Biochemist: The target is an acylphosphatase from unclassified Elusimicrobiota: MLKYRIIVTGRVQGIGYRYFVVNAAKKYCITGWVRNLLSEQVEALAEGEEADINDFLEYIKTKHPYALVKNVTCSKSEIKKPEFSDFRVNF
The starting binder is an antibody Fv: VH: QVQLQQSAAELARPGASVKMSCKASGYTFAGQLIHWIKQRPGQGLEWIGYIFALFDLIEYNQKFRDKTTLTADKSSSTAYMQLSSLTSEDSAVYYCARFLFEIDVLDYWGQGTLVTVSA VL: QAVVTQESALTTSPGETVTLTCRSSTGKVVPGDLVNWVQEKPDHLFTGLIGGASNRVPGVPARFSGSLIGDKAALTITGAQTEDEAIYFCALRVGDDYVFGGGTKLTVL

Modelled complex:
């Protein structure tokens, strides 16, 4: 089981992207959170199996009809069990 | 200009269900959230939940999960809330409000729908 | 359960500065709580003033400002006007829920 810290750069704020990410997390059985950064980026923490996280990442890069995702950077670590029981917008 | 027009007042008996509407105009309905809020006299405001019609994404306050059903019709730009198994505690004014993602605000509110539950 | 607390009533005069506060029972109000301030006028006329703790809705007078002060969120009205007499609610995320305060009745005499 992996934990990814994800930074999404582009036109991704003010268009419901955080809530779109919540929906994507439900589709792919991802737990964690998502939030807006002051840098006009979106940050997410995603916990799940590697295949599920990879599908989740592809979805959030490509499937928001109003987003322009320019770059996604990730750092990953192994975890024994999830720290979160759901996926929500972190304020 | 943005408007949220809510359906008329409802009078219902205990145990019944009511379904109210919130028709949006003046913006792209599916692109923002619609929140639902309950106001009882002397009880202040209680958050019920929201719907994001673009993705059919619905979140509920757990207190209301078994009481309420949120839906939306994108083609008519209308959000709906159904209350089930009505009791006197459901007598209130119910509001819809737009949540604008750009500045994270409940900026426009409907005029409210009064629900009265009486024996 | 989580409670959001506001002053029940405040009185001010035209031209004065008044600050309304919003406190969470679960701890310090932080930027991520995305505080909202909403005005209620008679009869049940609700309009949003501030979102994200400090972002003013377009068309809201510049005398309204939102901030975080100490552990609380604050709505400041700089140079209050008689038309500002209303009930003001705050709302913020507390745990899994979005929670409204009890509202502050502002009287402008």
């Amino acid at each position: 089981m992996l934990k990814y810290r994800i930074i999404v750069t582009g036109r991704v704020q003010g268009i419901g992207y955080r809530y779109f990410v919540v929906n994507a997390a439900k589709k792919y059985c991802i737990t964690g959170w998502v939030r807006n950064l002051l840098s006009e980026q979106v940050e997410a923490l995603a916990e799940g199996e590697e295949a599920d996280i990879n599908d989740f990442l592809e979805y959030i890069k490509t499937k928001h009809p109003y987003a322009l995702v320019k770059n996604v950077t990730c750092s990953k670590s192994e975890i024994k069990k999830p720290e979160f029981s759901d996926f929500r917008v972190n304020f | 200009q943005v408007q949220l027009q809510q359906s008329a007042a409802e009078l219902a008996r205990p145990g019944a269900s009511v379904k109210m509407s919130c028709k949006a105009s003046g913006y792209t309905f599916a692109g923002q959230l619609i929140h639902w809020i309950k106001q009882r006299p002397g009880q202040g405001l209680e958050w019920i939940g929201y719907i994001f019609a673009l993705f059919d994404l619905i979140e509920y306050n757990q207190k209301f999960r078994d009481k309420t059903t949120l839906t939306a019709d994108k083609s008519s730009s209308t959000a709906y809330m159904q209350l089930s198994s009505l009791t006197s505690e459901d007598s209130a004014v119910y509001y819809c409000a737009r949540f604008l993602f750009e500045i994270d605000v409940l900026d426009y509110w409907g005029q409210g729908t009064l629900v009265t539950v009486s024996a | 359960q989580a409670v959001v607390t506001q002053e029940s009533a405040l009185t001010t005069s035209p031209g004065e500065t008044v600050t309304l506060t919003c406190r969470s029972s679960t701890g310090k109000v932080v930027p991520g709580d995305l505080v909202n301030w909403v005005q209620e006028k008679p009869d049940h006329l609700f309009t949003g003033l501030i979102g994200g703790a400090s972002n003013r809705v377009p068309g809201v007078p510049a005398r309204f400002s939102g901030s975080l002060i100490g552990d609380k969120a604050a709505l400041t009205i700089t140079g209050a006007q008689t038309e500002d007499e209303a009930i003001y609610f705050c709302a913020l995320r507390v745990g899994d829920d979005y929670v409204f305060g009890g509202g502050t009745k502002l009287t402008v005499l």
Where do they meet?

Structural biologist: The heavy chain covers the target's Gly14–Gly16 loop and the helix bearing Arg18, Tyr19, Phe20 and Lys26. The light chain reaches Arg88 and Phe91. Numbering is sequential along each chain; H: and L: mark binder residues, and unprefixed ones are the target's. Every structure and outcome here is computed, not measured.

Biochemist: Round one is H:L33T/H:F55M/H:I58L/H:F101W. H:Leu33 contacts Tyr19, H:Phe55 meets Phe20 and His64, H:Ile58 grazes Lys26, and H:Phe101 covers Gly14–Gly16 and Tyr19. Do you estimate stronger, weaker or unchanged binding?

Structural biologist: Much weaker, by this estimate, with no reliable placement. Reshaping several hydrophobic contacts together may spoil the fit.

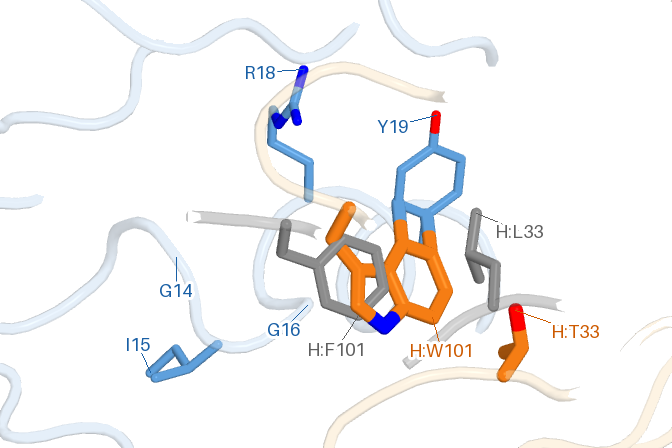
H:F101W and H:L33T near Gly16 and Tyr19, with old side chains gray, new ones orange and target residues blue. These views use one predicted model apiece and draw its polar contacts as dashes; the text counts only contacts that most of the models share.

Biochemist: Next, L:R93L/L:G95E/L:D96G. L:Arg93 lies against Phe91, L:Gly95 brushes Arg88, and L:Asp96 pairs with Arg88 but sits near Asp86. What happens to affinity?

Structural biologist: Predicted affinity rises, making this the baseline. L:Leu93 and L:Gly96 touch only lightly, but L:Glu95 makes a backbone hydrogen bond to Arg88, and L:Asp97 takes over the salt bridge. The loop probably benefits from keeping that pairing without repulsion from Asp86.

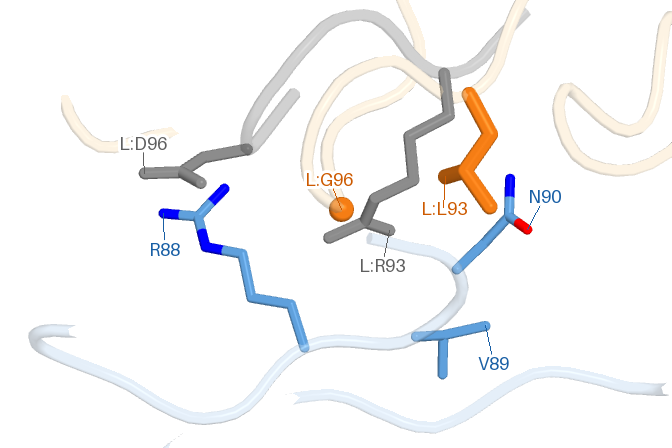
L:D96G and L:R93L beside Arg88, Val89 and Asn90, with the old binder laid onto the new pose.

Biochemist: H:Phe55 now meets Phe20, His64 and Pro65, and H:Phe101 still covers the glycine loop. H:Ile58 is free, and L:Leu93 skims Val89 and Asn90. Does H:F55Y/H:I58R/H:F101W/L:L93F weaken or strengthen the association?

Structural biologist: It greatly weakens it in the model, leaving the pose uncertain. Both variants with H:Trp101 lose a dependable pose, so the indole may be too bulky against that loop.

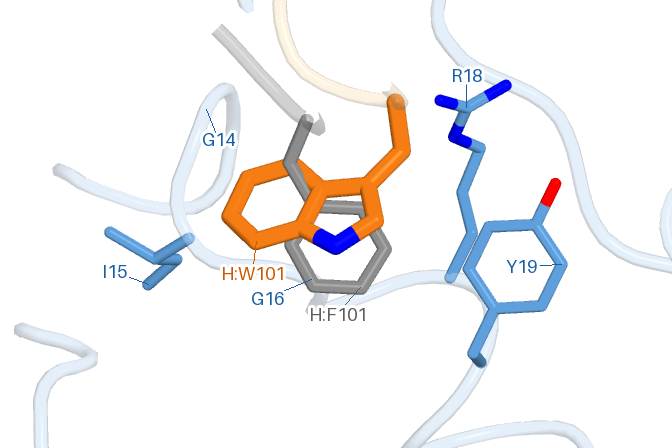
H:F101W beside Gly14, Ile15, Gly16 and Tyr19.

Biochemist: In H:F52Y/L:K28A, H:Phe52 starts against Gly16 and Tyr19, while L:Lys28 has no lasting contact. Your best estimate?

Structural biologist: Much stronger predicted binding, and both edits join the baseline. H:Tyr52 keeps Tyr19, L:Ala28 stays clear, and H:Glu59 gains a salt bridge to Arg88, though L:Glu95 loses its bond there. The new pairing may help, but the contacts don't reveal which edit matters.

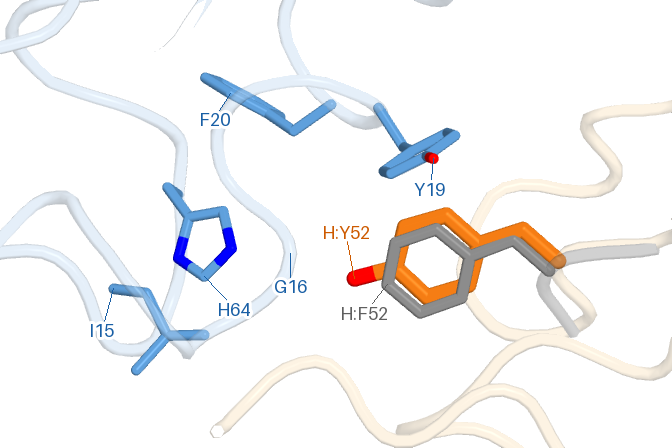
H:F52Y near Gly16, Tyr19 and Phe20.

Biochemist: H:Phe55 now rests on Phe20 and Asn23, and H:Phe99 on Tyr19. What does H:F55L/H:F99L do to affinity?

Structural biologist: Computed affinity falls. H:Leu55 keeps both partners, but H:Leu99 hardly reaches Tyr19. Leucine's smaller surface probably covers these target rings less well.

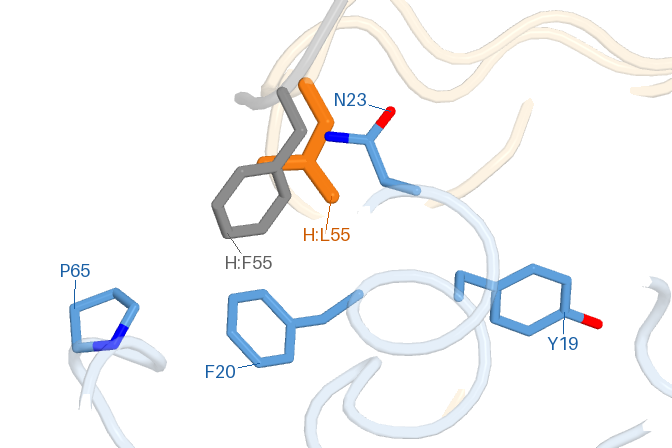
H:F55L beside Phe20 and Asn23.

Biochemist: H:F99E/L:D33Q/L:G96S/L:D97E also replaces that Tyr19 partner. L:Asp33 grazes Phe91, L:Gly96 bonds through its backbone to Arg88 and Val89, and L:Asp97 pairs with Arg88. Is the association weaker or stronger?

Structural biologist: Weaker, as modelled. L:Gln33 contacts Phe91, L:Ser96 bonds to Val89's backbone, and L:Glu97 keeps the salt bridge. But H:Glu99 scarcely meets Tyr19, again suggesting that a ring is useful there.

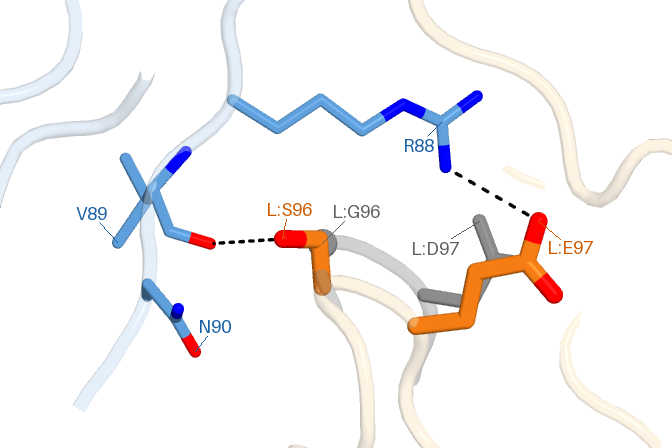
L:G96S and L:D97E beside Arg88 and Val89.

Biochemist: H:L33K/L:D97Y replaces a leucine on Tyr19 and an aspartate paired with Arg88. How do you estimate binding changes?

Structural biologist: It weakens sharply, by this estimate, and the pose shifts. H:Lys33 only brushes Tyr19, L:Tyr97 finds no partner, and H:Glu59 and L:Gly96 also let go of Arg88. Charging a hydrophobic contact while removing a salt bridge probably loosens both regions.

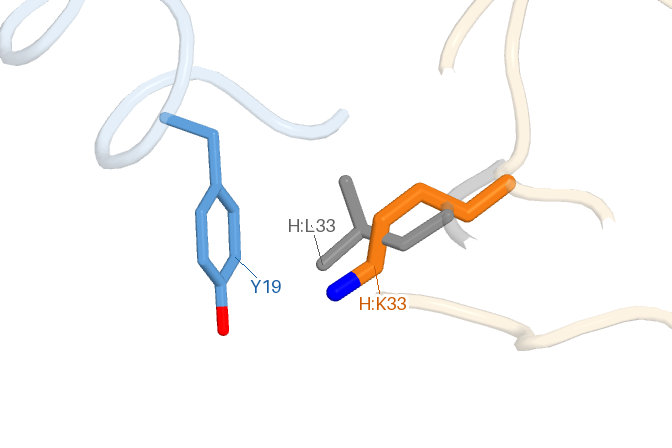
H:L33K beside Tyr19.

Biochemist: Now H:L33P/H:L57P/H:D104V/L:G96E. Both leucines touch Tyr19, with H:Leu57 extending to Val22, Asn23 and Lys26. H:Asp104 pairs with Arg18, and L:Gly96 holds Arg88 and Val89. What happens to affinity?

Structural biologist: Predicted affinity falls steeply, and no trustworthy pose emerges. Prolines may distort the binder's backbone, and valine cannot balance Arg18's charge.

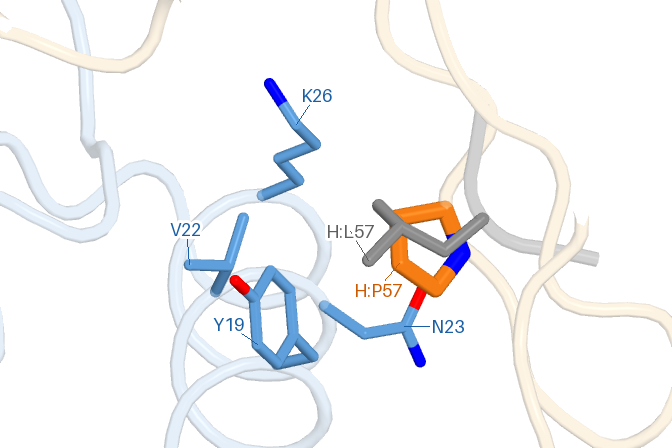
H:L57P near Tyr19, Val22, Asn23 and Lys26, with the variant laid onto the earlier pose.

Biochemist: In L:P31R/L:D33W/L:G96K/L:D97E, L:Pro31 starts free, L:Asp33 skims Phe91, L:Gly96 bonds to Arg88 and Val89, and L:Asp97 pairs with Arg88. Does the association weaken or strengthen?

Structural biologist: It weakens greatly in the prediction. L:Arg31 reaches Leu38, L:Trp33 only grazes Phe91, and L:Lys96 contacts Phe84 and pairs with Asp86. However, the Val89 bond goes and L:Glu97 makes no salt bridge, losses that seem to outweigh the gains.

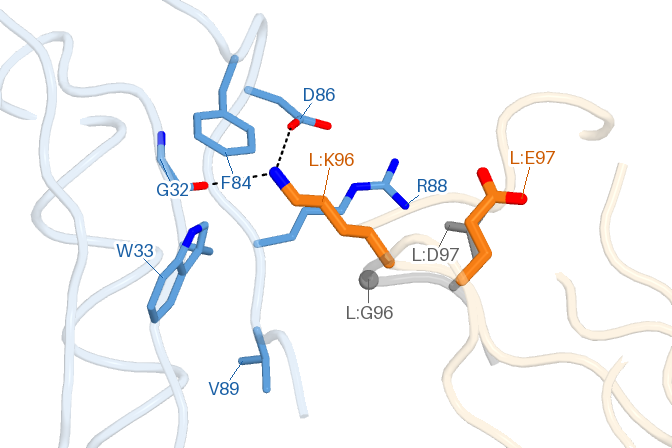
L:G96K and L:D97E near Phe84, Asp86, Arg88 and Val89.

Biochemist: H:F55H/H:L57E changes the phenylalanine on Phe20 and Asn23 and the leucine running from Tyr19 to Lys26. What is your estimate for binding?

Structural biologist: Far weaker, by this estimate, without a credible pose. Despite nearby Lys26, this helix face probably prefers nonpolar partners.

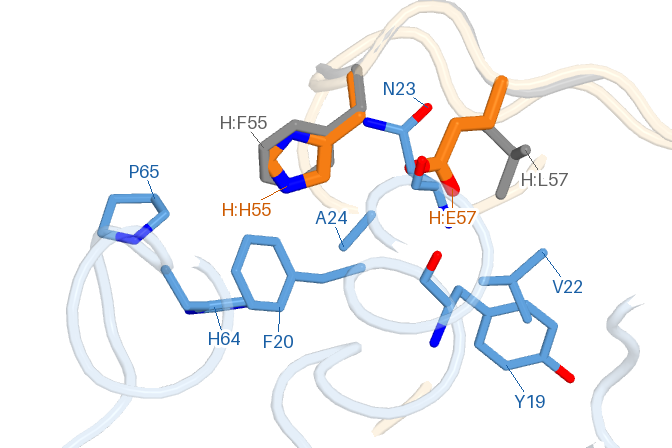
H:L57E and H:F55H near Tyr19, Phe20, Val22 and Asn23, with the variant laid onto the earlier pose.

Biochemist: Take H:Y52I/H:F55W/L:L34W/L:G96D. H:Tyr52 meets Tyr19, and H:Phe55 meets Phe20 and Asn23. L:Leu34 brushes Arg18, Tyr19 and Phe91, while L:Gly96 has its backbone bonds. Where does affinity go?

Structural biologist: Computed affinity drops sharply. H:Trp55 adds His64 and L:Trp34 rests on Phe91, but H:Ile52 loses Tyr19. L:Asp96 trades the backbone bonds for an Arg88 salt bridge, bringing negative charge back beside Asp86. Either of those last changes could be costly.

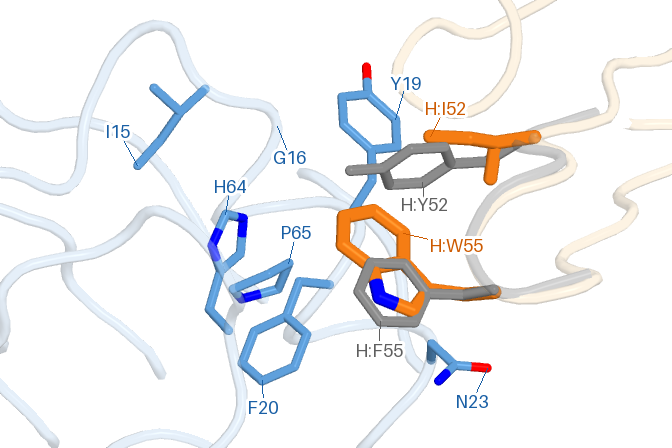
H:F55W and H:Y52I near Tyr19, Phe20, Asn23 and His64.

Biochemist: In H:T28I/L:P31T/L:G32Y/L:L34D, H:Thr28 and L:Pro31 start without partners, L:Gly32 grazes Phe91, and L:Leu34 lightly touches Arg18, Tyr19 and Phe91. Does this weaken or strengthen the association?

Structural biologist: It strengthens it in the model, and all four enter the baseline. H:Ile28 stays clear, L:Thr31 meets Leu38, L:Tyr32 packs and hydrogen-bonds with Arg35 and Asn90, and L:Asp34 pairs with Arg18. L:Asp33 and L:Gly96 also bond to Asn90. This polar network probably outweighs H:Leu57 leaving Tyr19 and H:Phe101 leaving Gly14.

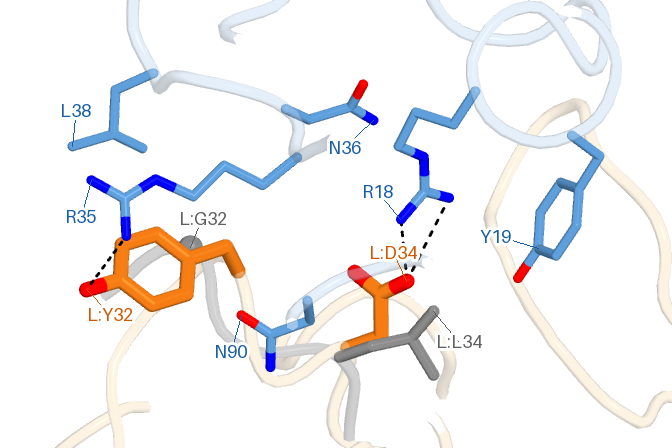
L:G32Y and L:L34D near Arg18, Arg35 and Asn90.

Biochemist: L:D33N/L:G96N changes two of those Asn90 partners, and the glycine also bonds to Arg88. Your estimate for binding?

Structural biologist: Much weaker, by this estimate. L:Asn33 loses contact and L:Asn96 merely leans on Arg88. The backbone bonds from L:Leu93 and L:Glu95 to Asn90 vanish too, suggesting that these bonds depend on one another.

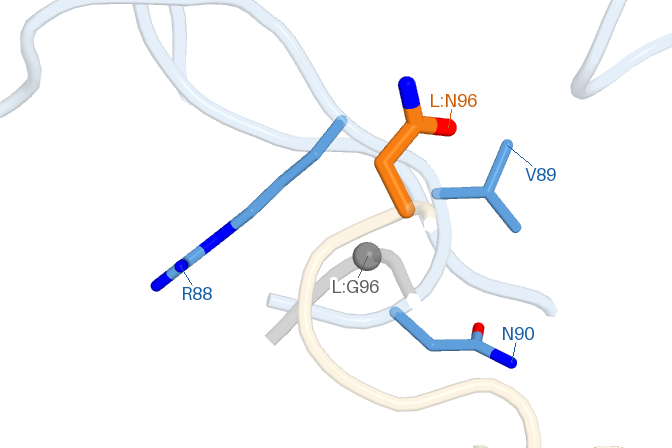
L:G96N beside Arg88, Val89 and Asn90.

Biochemist: L:Thr31 touches Leu38, L:Tyr32 holds Arg35 and Asn90, and L:Glu95 bonds to Asn90's backbone. What happens to affinity with L:T31E/L:Y32G/L:E95P?

Structural biologist: Predicted affinity falls a long way. L:Glu31 keeps Leu38, but L:Gly32 and L:Pro95 make only glancing contacts, and salt bridges from L:Asp34 and H:Glu59 break. Losing the ring and, with proline, a backbone NH plausibly undoes the network.

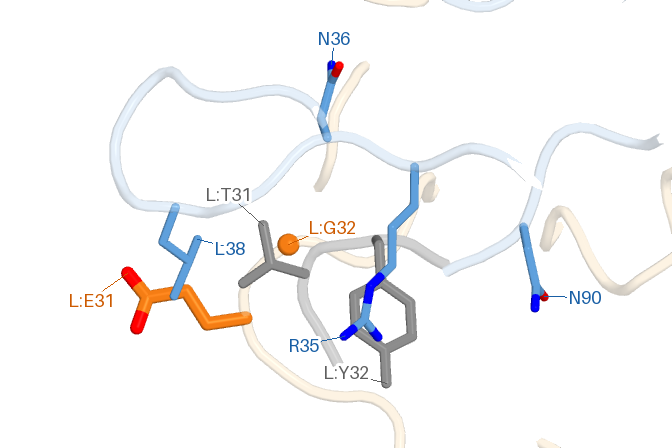
L:Y32G and L:T31E near Arg35, Leu38 and Asn90.

Biochemist: Consider H:F55Y/H:F101Y/L:Y32T/L:V94L. H:Phe55 covers Phe20 and Asn23, H:Phe101 covers Ile15, Gly16 and Tyr19, L:Tyr32 spans Arg35 and Asn90, and L:Val94 skims Asn90. Weaker or stronger association?

Structural biologist: Weaker, as computed. Both new tyrosines keep the old contacts, H:Tyr101 adding Gly14, while L:Leu94 touches nothing steadily. L:Thr32 looks too short to hold Arg35, and again L:Asp33 releases Asn90 and L:Asp34 releases Arg18, so L:Tyr32 may brace its loop.

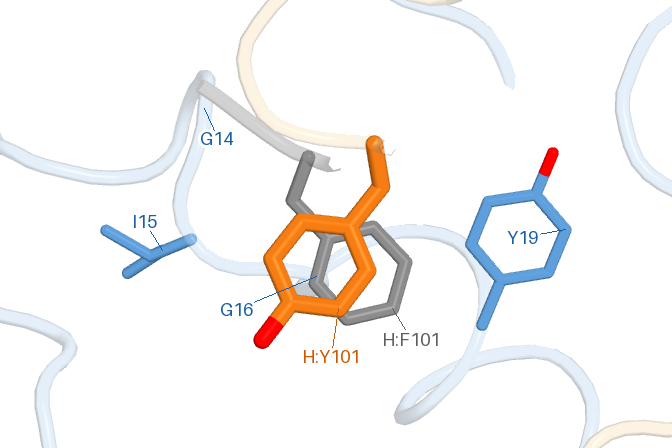
H:F101Y beside Gly14, Ile15, Gly16 and Tyr19.

Biochemist: H:E59A/L:E95F removes one glutamate bridging Lys26 and Arg88, close to Asp86, and another bonded to Asn90's backbone. How would you estimate the effect?

Structural biologist: Binding weakens, by this estimate. H:Ala59 has no partner, and L:Phe95 only brushes Arg88, Asn90 and Phe91. Relief from Asp86 apparently cannot repay the lost salt bridges and backbone bond.

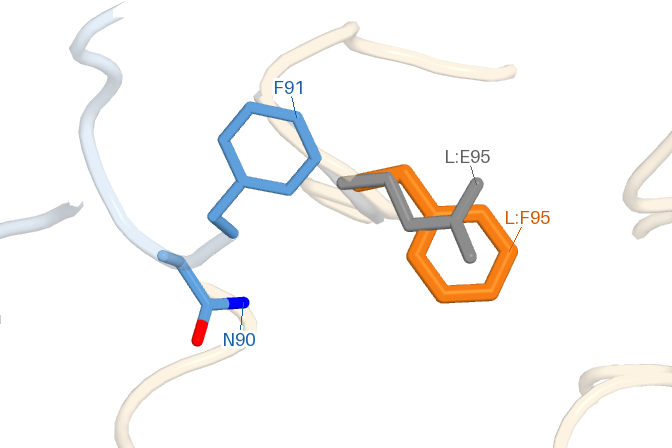
L:E95F beside Asn90 and Phe91.

Biochemist: H:F55Y/L:G96E alters the ring on Phe20 and Asn23 and the glycine bonded to Arg88 and Asn90. What happens to affinity?

Structural biologist: Modelled affinity falls. H:Tyr55 keeps its partners and L:Glu96 adds an Arg88 salt bridge, but the loop's positions 95 and 96 lose their backbone bonds to Asn90. A side chain at 96 may hinder that close approach.

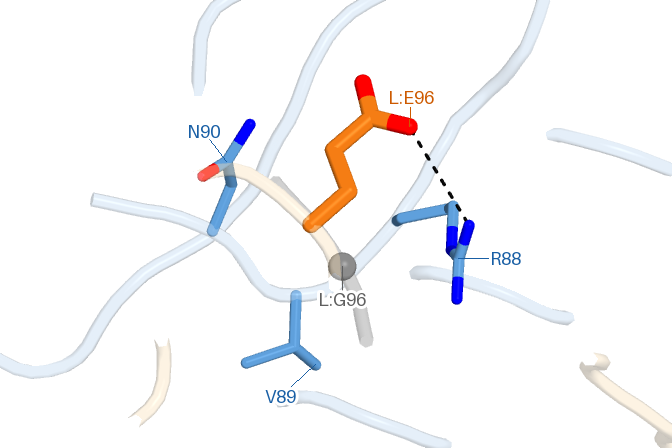
L:G96E beside Arg88, Val89 and Asn90.

Biochemist: Which design comes out best overall?

Structural biologist: The one combining rounds two, four and twelve, with a confidently modelled interface and predicted binding far above the start: VH: QVQLQQSAAELARPGASVKMSCKASGYIFAGQLIHWIKQRPGQGLEWIGYIYALFDLIEYNQKFRDKTTLTADKSSSTAYMQLSSLTSEDSAVYYCARFLFEIDVLDYWGQGTLVTVSA VL: QAVVTQESALTTSPGETVTLTCRSSTGAVVTYDDVNWVQEKPDHLFTGLIGGASNRVPGVPARFSGSLIGDKAALTITGAQTEDEAIYFCALLVEGDYVFGGGTKLTVL

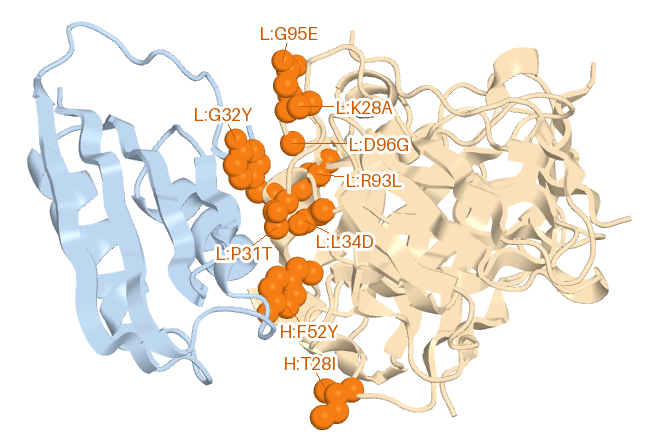
The whole final complex, with the target pale blue, the binder pale orange and side chains differing from the start as orange spheres.

Biochemist: So what does this target want from a binder?

Structural biologist: The predictions favor a hydrophobic, largely aromatic cradle for Tyr19: H:Leu33, H:Tyr50, H:Tyr52, H:Phe99 and H:Phe101, with H:Phe55 and H:Leu57 continuing along the helix. Around it, they favor acids: H:Asp104 and L:Asp34 for Arg18, H:Glu59 for Lys26 and Arg88, and L:Asp97 for Arg88. The target's C-terminal stretch takes hydrogen bonds from L:Tyr32, which also holds Arg35, from L:Asp33, and from the backbones of L:Leu93, L:Glu95 and L:Gly96.

They disfavor charges or prolines in the hydrophobic patch, tryptophan at H:101, smaller residues at L:32, and replacing H:Phe55 or L:Gly96. Every edit comes with others, so these preferences are inferred from combinations.